User: The target is a methyltransferase small domain-containing protein.

Target sequence: MPPLTRDQEKLHAQACQLVDLDRDLTEDERAFVLDHWRASATTRSASDRAYFAPAGLARDMSLEFSGDRIIDLCAGIGRLAFHARDLWGHWPGPGREIVCIERNPLYVRVGRRVLPEASWICADIMAIPNMLDELGRFDCAISNPPYGAIPRSGNAPGGYRGRRFEYHALSLARLVADRAVFLIPQVSAPFSYSGVRQFVADDGDTEHAKFAAATGIALEANCGIDTSFHRDDWHDQVPSLEIVTTDFDDIEAPETMPAATRRRLTLLADLPSRDAASASPGRRSKRAA

Starting binder sequence: MKKLTKEEWLFIKQFILFRRYEDFKPSPGFDIEYFKEHEEESYKKFISLVKENGLYYLINFLK

Modelled complex:
């Protein structure tokens, strides 16, 4: 692994100083922390490092985000969630509520400084099945998850048993959200668009076929975002990546829900998660075919 | 605010990407040659959709 340059170390140290301030950070200071705080300065182990998305990619990806309640799975220090903010409003909505789940307590500490308006949960996303009442329902799940074969405490519900953590993260998103927008390895997407001459629908990958057969989750293309335009802005080497979208029809198909359960879901959505107040839960939407 | 259709949202997103990147290339349902030939008309449509739906922040994405 290449060490940080002297300039990179100085910028990381400045970001750490901003994180430690006793006052709220300004918008520019939050962006500075997002741009210059480096996971590689906190560990030598590649298996413990997060790949934090660059600002330009996260901004483009945010074109696909939707809804009033958004959950960021494996949020890191908050790059995607930061760009999910509804700063200008989807009038006449109540504003966007953002929940971030991240297992690394250092990343959560930084993220709370960068994005204090979000609700931060320090947890492994594999715990989501035990948190459904507390979380409630989200309109959109967003993620730049860890990729591939990494240590985990089991398999996400939904039938996929393979090694790609990005597929487990998608399966977990299905439990809590009506729709997902994920950054995943190009090999894991059923298409190639980023960094190639033209769009190719490609379903030859056997691990993707296993995931699709087991779960019924259909990964779709985005609106035309080419991740390779941002390749040189990553802090570390990343594989070729795609942004996938999916609508979870079976989560949106309402069944008769007991009144007590429905009231509890609404109540949890109105309660602050940890340190922040939450807006009322958003309306569910049905997927067009 | 509702309720842009799926097609109107796609138009908005793709016009933003068309204006932002020189090397933008086709994807399913996107006709870059149409935008090149009808850029002023497409801009007016974009602005109309943004104004009618209170989505003024999307103008900042053009840069």
């Amino acid at each position: 692994m290449p060490p940080l340059t002297r300039d990179q170390e100085k910028l990381h140290a400045q970001a750490c100083q901003l994180v430690d301030l006793d006052r709220d950070l300004t918008e520019d200071e939050r962006a500075f922390v997002l741009d210059h705080w480096r996971a590689s300065a906190t560990t030598r182990s590649a298996s413990d490092r997060a790949y934090f998305a660059p600002a330009g990619l996260a901004r483009d990806m945010s074109l696909e985000f939707s809804g009033d309640r958004i959950i960021d799975l494996c949020a890191g220090i908050g790059r995607l969630a930061f760009h999910a903010r509804d700063l200008w409003g989807h009038w006449p909505g109540p504003g966007r509520e953002i929940v971030c789940i991240e297992r690394n307590p250092l990343y959560v500490r930084v993220g709370r400084r960068v994005l204090p308006e979000a609700s931060w949960i320090c947890a492994d996303i594999m715990a989501i099945p035990n948190m459904l009442d507390e979380l409630g329902r989200f309109d959109c799940a967003i993620s730049n998850p860890p990729y591939g074969a990494i240590p985990r405490s089991g398999n996400a519900p939904g039938g996929y048993r393979g090694r790609r953590f990005e597929y487990h993260a998608l399966s977990l998103a299905r439990l809590v959200a009506d729709r997902a927008v994920f950054l995943i390895p190009q090999v894991s997407a059923p298409f190639s668009y980023s960094g190639v001459r033209q769009f190719v629908a490609d379903d030859g990958d056997t691990e993707h076929a296993k995931f699709a057969a087991a779960t019924g989750i259909a990964l779709e293309a985005n609106c035309g975002i080419d991740t390779s335009f941002h390749r040189d802005d990553w802090h570390d080497q990343v594989p070729s990546l795609e942004i996938v979208t999916t609508d979870f029809d079976d989560i949106e198909a309402p069944e008769t829900m007991p009144a007590a359960t429905r009231r509890r879901l609404t109540l949890l959505a109105d309660l602050p998660s940890r340190d922040a107040a939450s807006a009322s839960p958003g309306r569910r939407s049905k997927r067009a075919a | 605010m509702k309720k842009l259709t799926k097609e109107e949202w796609l138009f908005i997103k793709q016009f933003i990407l068309f204006r932002r990147y020189e090397d933008f290339k086709p994807s399913p349902g996107f006709d870059i040659e149409y935008f090149k030939e009808h850029e002023e008309e497409s801009y007016k449509k974009f602005i109309s959709l943004v104004k009618e739906n209170g989505l003024y922040y999307l103008i900042n994405f053009l840069k």

All structures and binding effects discussed here are computed, not measured.

What does the binder mutation L10->E do?

Expert: Binder L10, in the first helix, rests against target C223. With glutamate there, predicted binding is weaker, so the starting design remains the reference, the best so far on which each new design is built. E10 finds no lasting contact, the binder shifts, and its Q14 loses a hydrogen bond to the target's C223 backbone. A charge is probably a poor substitute for nonpolar packing here.

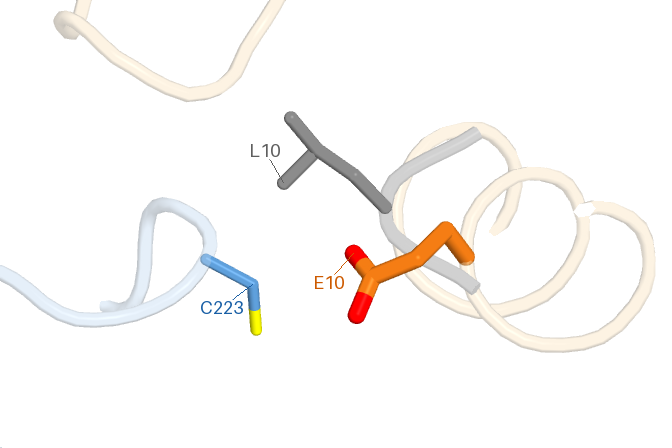
L10->E beside target C223, with the old side chain gray, the new one orange and target residues blue. Here and below, any dashes link polar atoms that lie close in one sampled model; the description keeps to bonds found in a majority of the models.

User: What about P26->A + Y57->F?

Expert: Binder loop residue P26 grazes target Y193 and F199, while Y57, in the fourth helix, lies against target W88 and H90. The pair is computed to be unfavorable. A26 keeps the same light touch and F57 meets target L87 and W88, but the binder moves and its Y21 loses a hydrogen bond to target H230. That disturbance may be the cost, though neither mutation can be singled out.

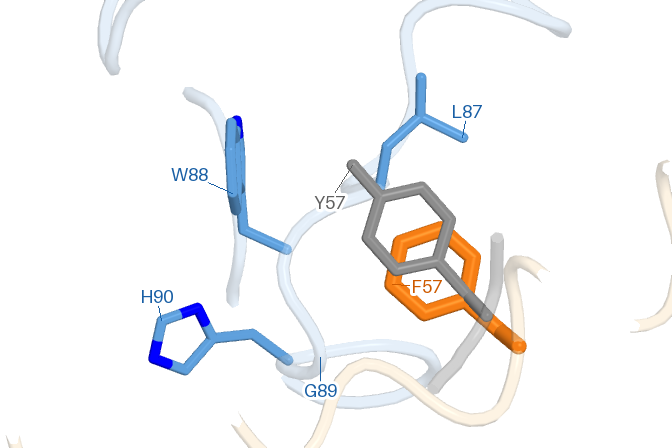
Y57->F with target L87, W88 and H90.

User: How does Y21->D fare?

Expert: Y21, in the loop after the binder's first helix, hydrogen-bonds to target D60 and H230 and leans on D60 and F229. Predicted binding is far weaker with aspartate, and no reliable bound arrangement emerges. Removing the ring while bringing a negative charge near D60 is the likely cause.

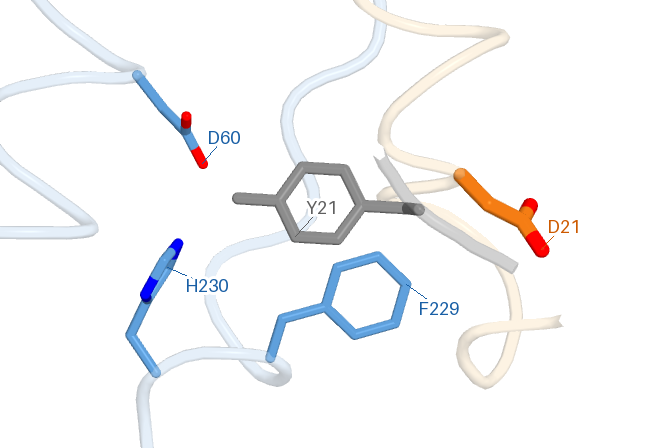
Y21->D overlaid on the reference pose, with target D60, F229 and H230.

User: And N53->H?

Expert: N53, in the binder's third helix, has no consistent contact with the target. Predicted binding is about the same, and the mutation is not kept. Histidine makes no lasting contact either, which may be why it matters little despite a shift in pose.

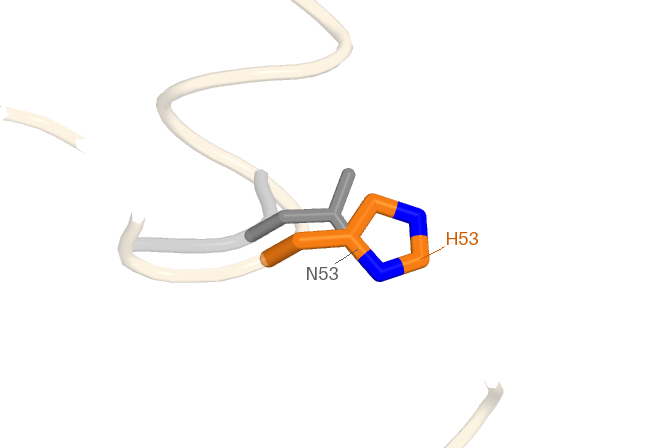
N53->H, with no target residue near enough to draw.

User: What happens with K25->I?

Expert: Binder loop residue K25 forms a salt bridge with target D226, lies along Y193, and hydrogen-bonds to the Y193 and V196 backbones. The mutation is computed to be highly unfavorable. The binder can no longer be placed with confidence, probably because isoleucine offers neither lysine's charge nor its side-chain hydrogen bonds.

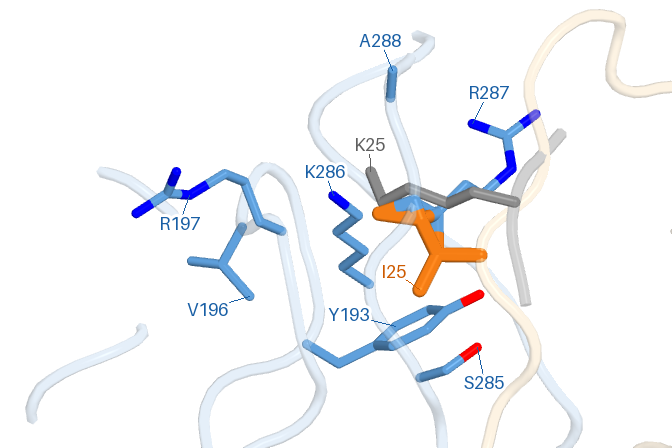
K25->I with target residues including Y193, V196 and R197.

User: What does Q14->E do?

Expert: Q14, in the binder's first helix, hydrogen-bonds to the backbone of target C223. Glutamate gives weaker predicted binding and leaves the pose uncertain. Glutamine's amide can donate a hydrogen bond to a backbone carbonyl and a charged carboxylate cannot, which could account for the loss.

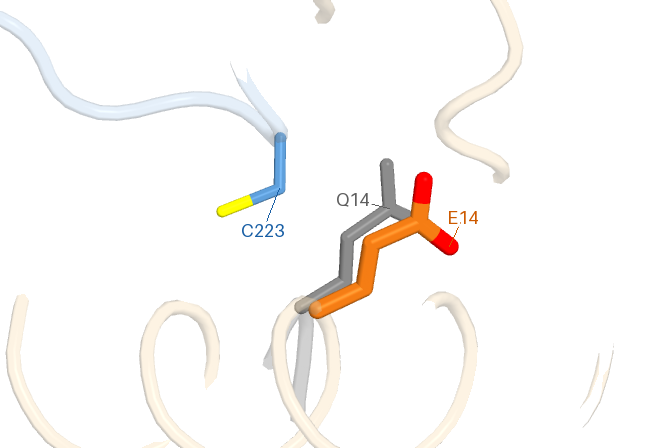
Q14->E beside target C223.

User: How about F61->E?

Expert: F61, in the binder's fourth helix, sits against target R59 and L63. Predicted binding is stronger, and this design becomes the reference. The binder shifts, and E61 forms a salt bridge with R59. That arginine seems better served by an opposite charge than by an aromatic ring.

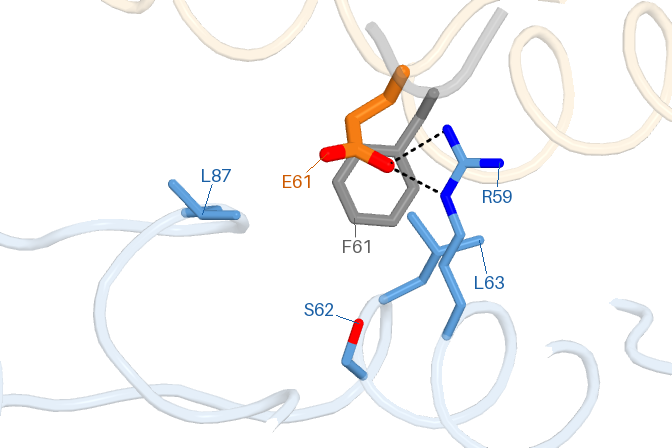
F61->E with target R59, S62, L63 and L87.

User: What comes of M1->P + S27->G?

Expert: In the reference, the binder's terminal M1 has no stable target contact, and its loop residue S27 touches target Y193. Together the mutations are computed to be favorable, and both join E61 in the reference. In the adjusted pose P1 stays unengaged, while G27 only brushes target Y193 and F199. Glycine may let the loop settle more comfortably, but the contacts don't explain the gain, and either mutation could be responsible.

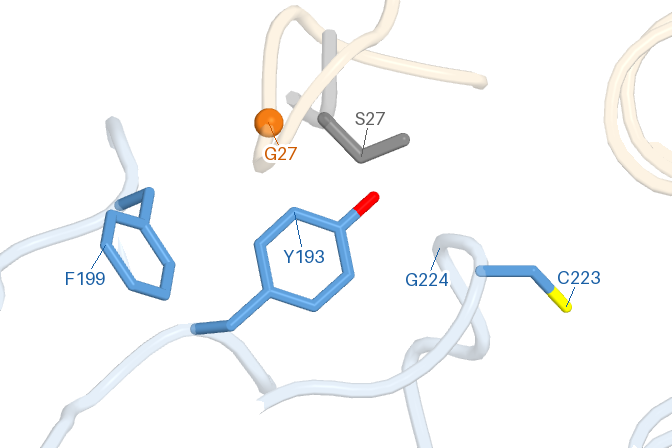
S27->G with target Y193, F199, C223 and G224.

User: And K3->F + L17->F?

Expert: K3, near the binder's N-terminus, has no regular partner, whereas L17, in the first helix, nestles among target D60, L63, C223, G224 and I225. This design has much weaker predicted binding and no dependable pose. Phenylalanine may be too bulky for the space leucine fills, although a contribution from K3->F cannot be excluded.

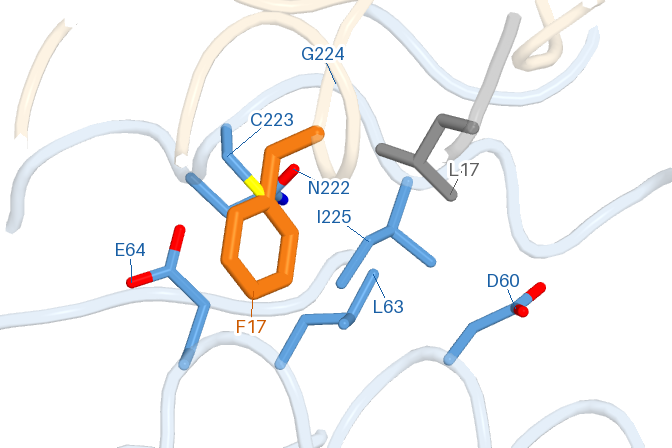
L17->F overlaid on the reference pose, with target residues including L63, C223, G224 and I225.

User: What is the effect of N60->K?

Expert: N60, in the binder's fourth helix, hydrogen-bonds through its backbone to target R59. Predicted binding is essentially unchanged, so the reference keeps asparagine. K60 only skims target R59 and W88, and as the pose shifts, binder K63 loses its own backbone bond to R59. These bonds apparently contribute little, or their loss is offset.

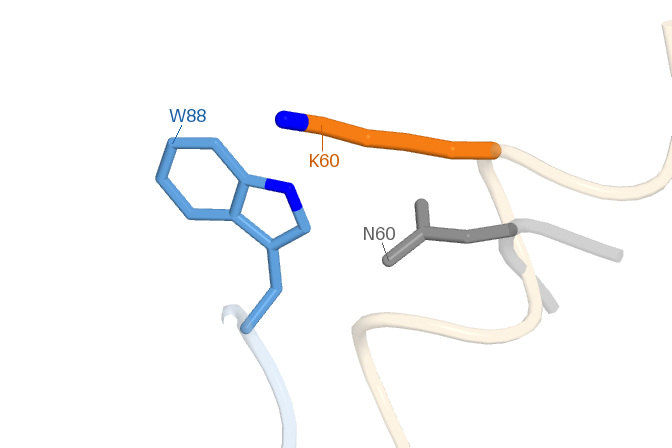
N60->K near target W88.

User: What about E61->K?

Expert: Binder E61 makes the salt bridge with target R59. Reversing its charge is computed to be unfavorable. K61 has just a glancing contact with target L63, the binder moves, and its K63 loses the backbone bond to R59. With glutamate ahead of both phenylalanine and lysine, charge pairing is the likeliest explanation at this position.

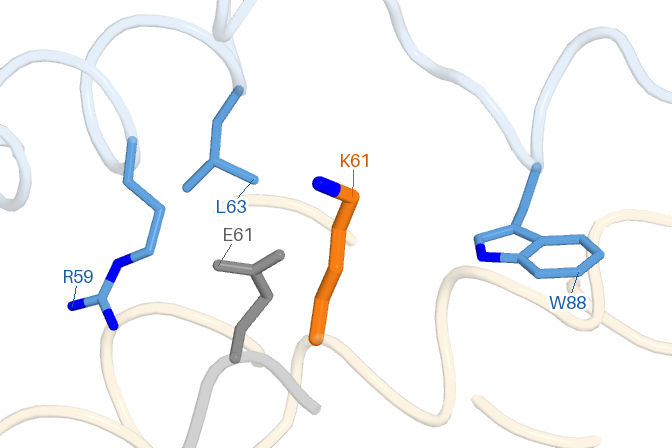
E61->K with target R59, L63 and W88.

User: How does F30->K do?

Expert: Binder loop residue F30 lies against target C223 and G224. The mutation is computed to be roughly neutral and is not carried forward. K30 keeps those contacts, reaches target Y193 and hydrogen-bonds to the N222 backbone, while binder Y21 loses its packing against target H230. The new bond may only repay the cost of drawing lysine out of water.

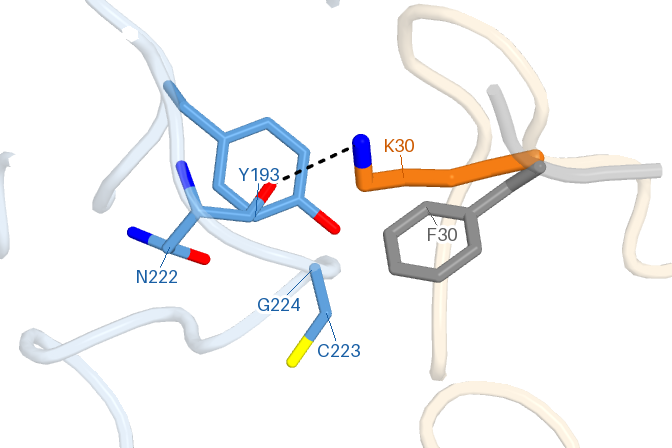
F30->K with target Y193, N222, C223 and G224.

User: And L10->M + Y57->L?

Expert: In the reference, binder L10 touches target C223 and binder Y57 touches target W88. Predicted binding stays about level, and the reference stands. M10 preserves the C223 contact. L57 lets go of the target, but binder W9 and L58 now meet W88, possibly compensating. The separate effects of the mutations are unknown.

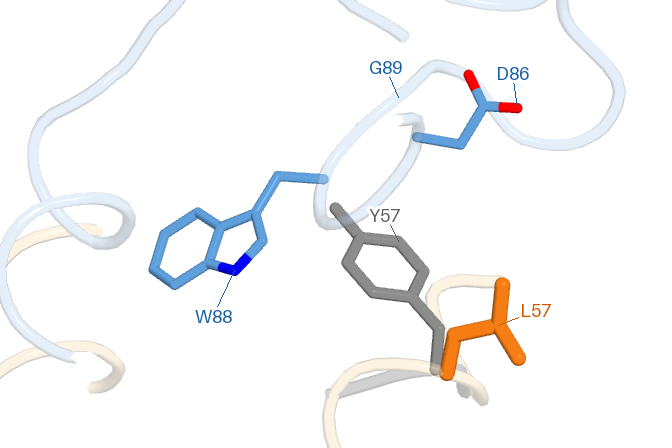
Y57->L with target D86, W88 and G89.

User: What does Y21->D do in the current reference?

Expert: Here binder Y21 hydrogen-bonds to target D60 and H230 and presses against both, as well as F229. Once again, predicted binding is far weaker, with no trustworthy pose. The mutations adopted elsewhere do not seem to reduce the binder's dependence on this tyrosine.

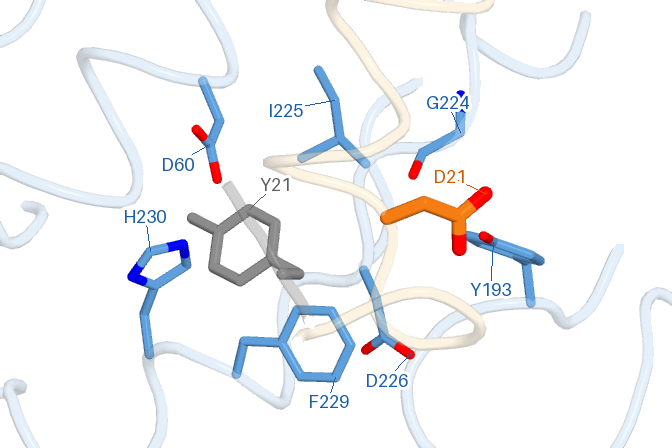
Y21->D overlaid on the reference pose, with target residues including D60, D226, F229 and H230.

User: What happens with K13->F?

Expert: K13, in the binder's first helix, runs alongside target L63 and C223 and forms a salt bridge with E64, though it is also near the target's positive R179. Phenylalanine is computed to be unfavorable. F13 retains the L63 and C223 contacts, and in the shifted pose binder Q14 regains its bond to the C223 backbone. Losing the salt bridge probably outweighs both that bond and any relief from repulsion by R179.

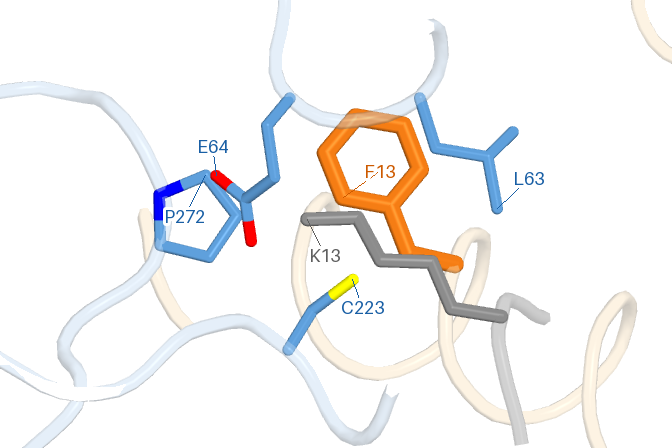
K13->F with target L63, E64, C223 and P272.

User: How about F30->I?

Expert: The ring of binder F30 rests on target C223 and G224. With isoleucine, predicted binding is stronger, and the design becomes the reference. I30 makes only faint contact with target Y193, C223 and G224, so the contacts don't account for the improvement. A smaller, branched nonpolar side chain may suit the loop's shape.

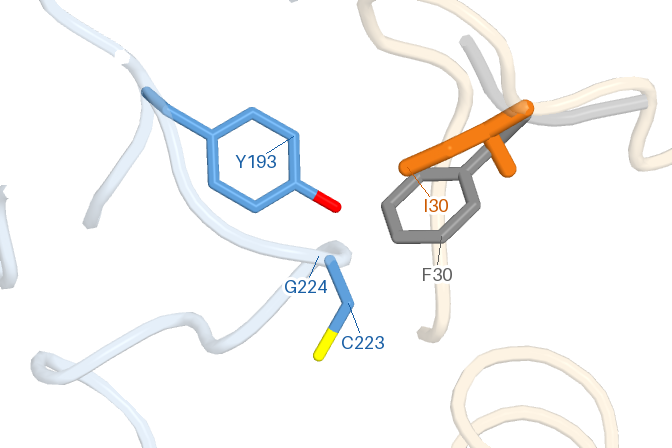
F30->I with target Y193, C223 and G224.

User: Which design is best overall?

Expert: It is the one carrying M1->P + S27->G + F30->I + F61->E. Its predicted binding is far stronger than the starting design's, and its interface is modelled with confidence.

Final binder sequence: PKKLTKEEWLFIKQFILFRRYEDFKPGPGIDIEYFKEHEEESYKKFISLVKENGLYYLINELK

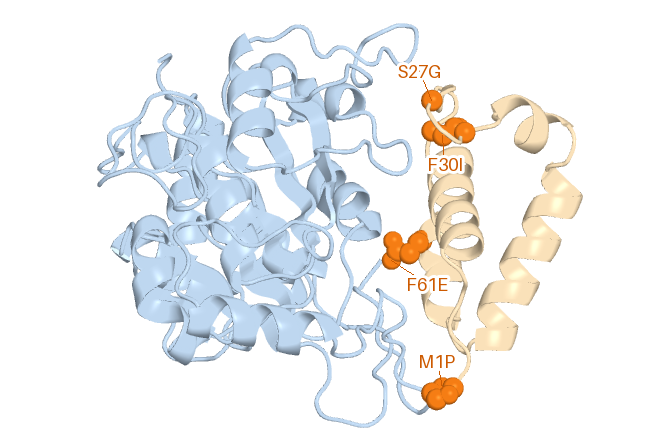
The whole final complex, with the target pale blue, the binder pale orange and side chains that differ from the start as orange spheres.

User: What does this target want from a binder?

Expert: The predictions favor a first helix that lays nonpolar surface against target L63 and C223 to I225. On the binder, that means leucine or perhaps methionine at 10 and probably leucine at 17, with glutamine at 14 and a lysine at 13 to pair with target E64.

In the following loop, binder Y21 and K25 appear to be anchors. The tyrosine supplies a ring for target F229 and hydrogen bonds for D60 and H230, while the lysine engages target D226 and the Y193 backbone. Isoleucine is favored at binder position 30, and G27 is favored in combination with P1. In the fourth helix, the predictions prefer glutamate at 61, facing target R59.

They disfavor acidic residues at binder positions 10, 14 and 21, nonpolar replacements for K13 or K25, a positive charge at 61 and, probably, extra bulk at 17.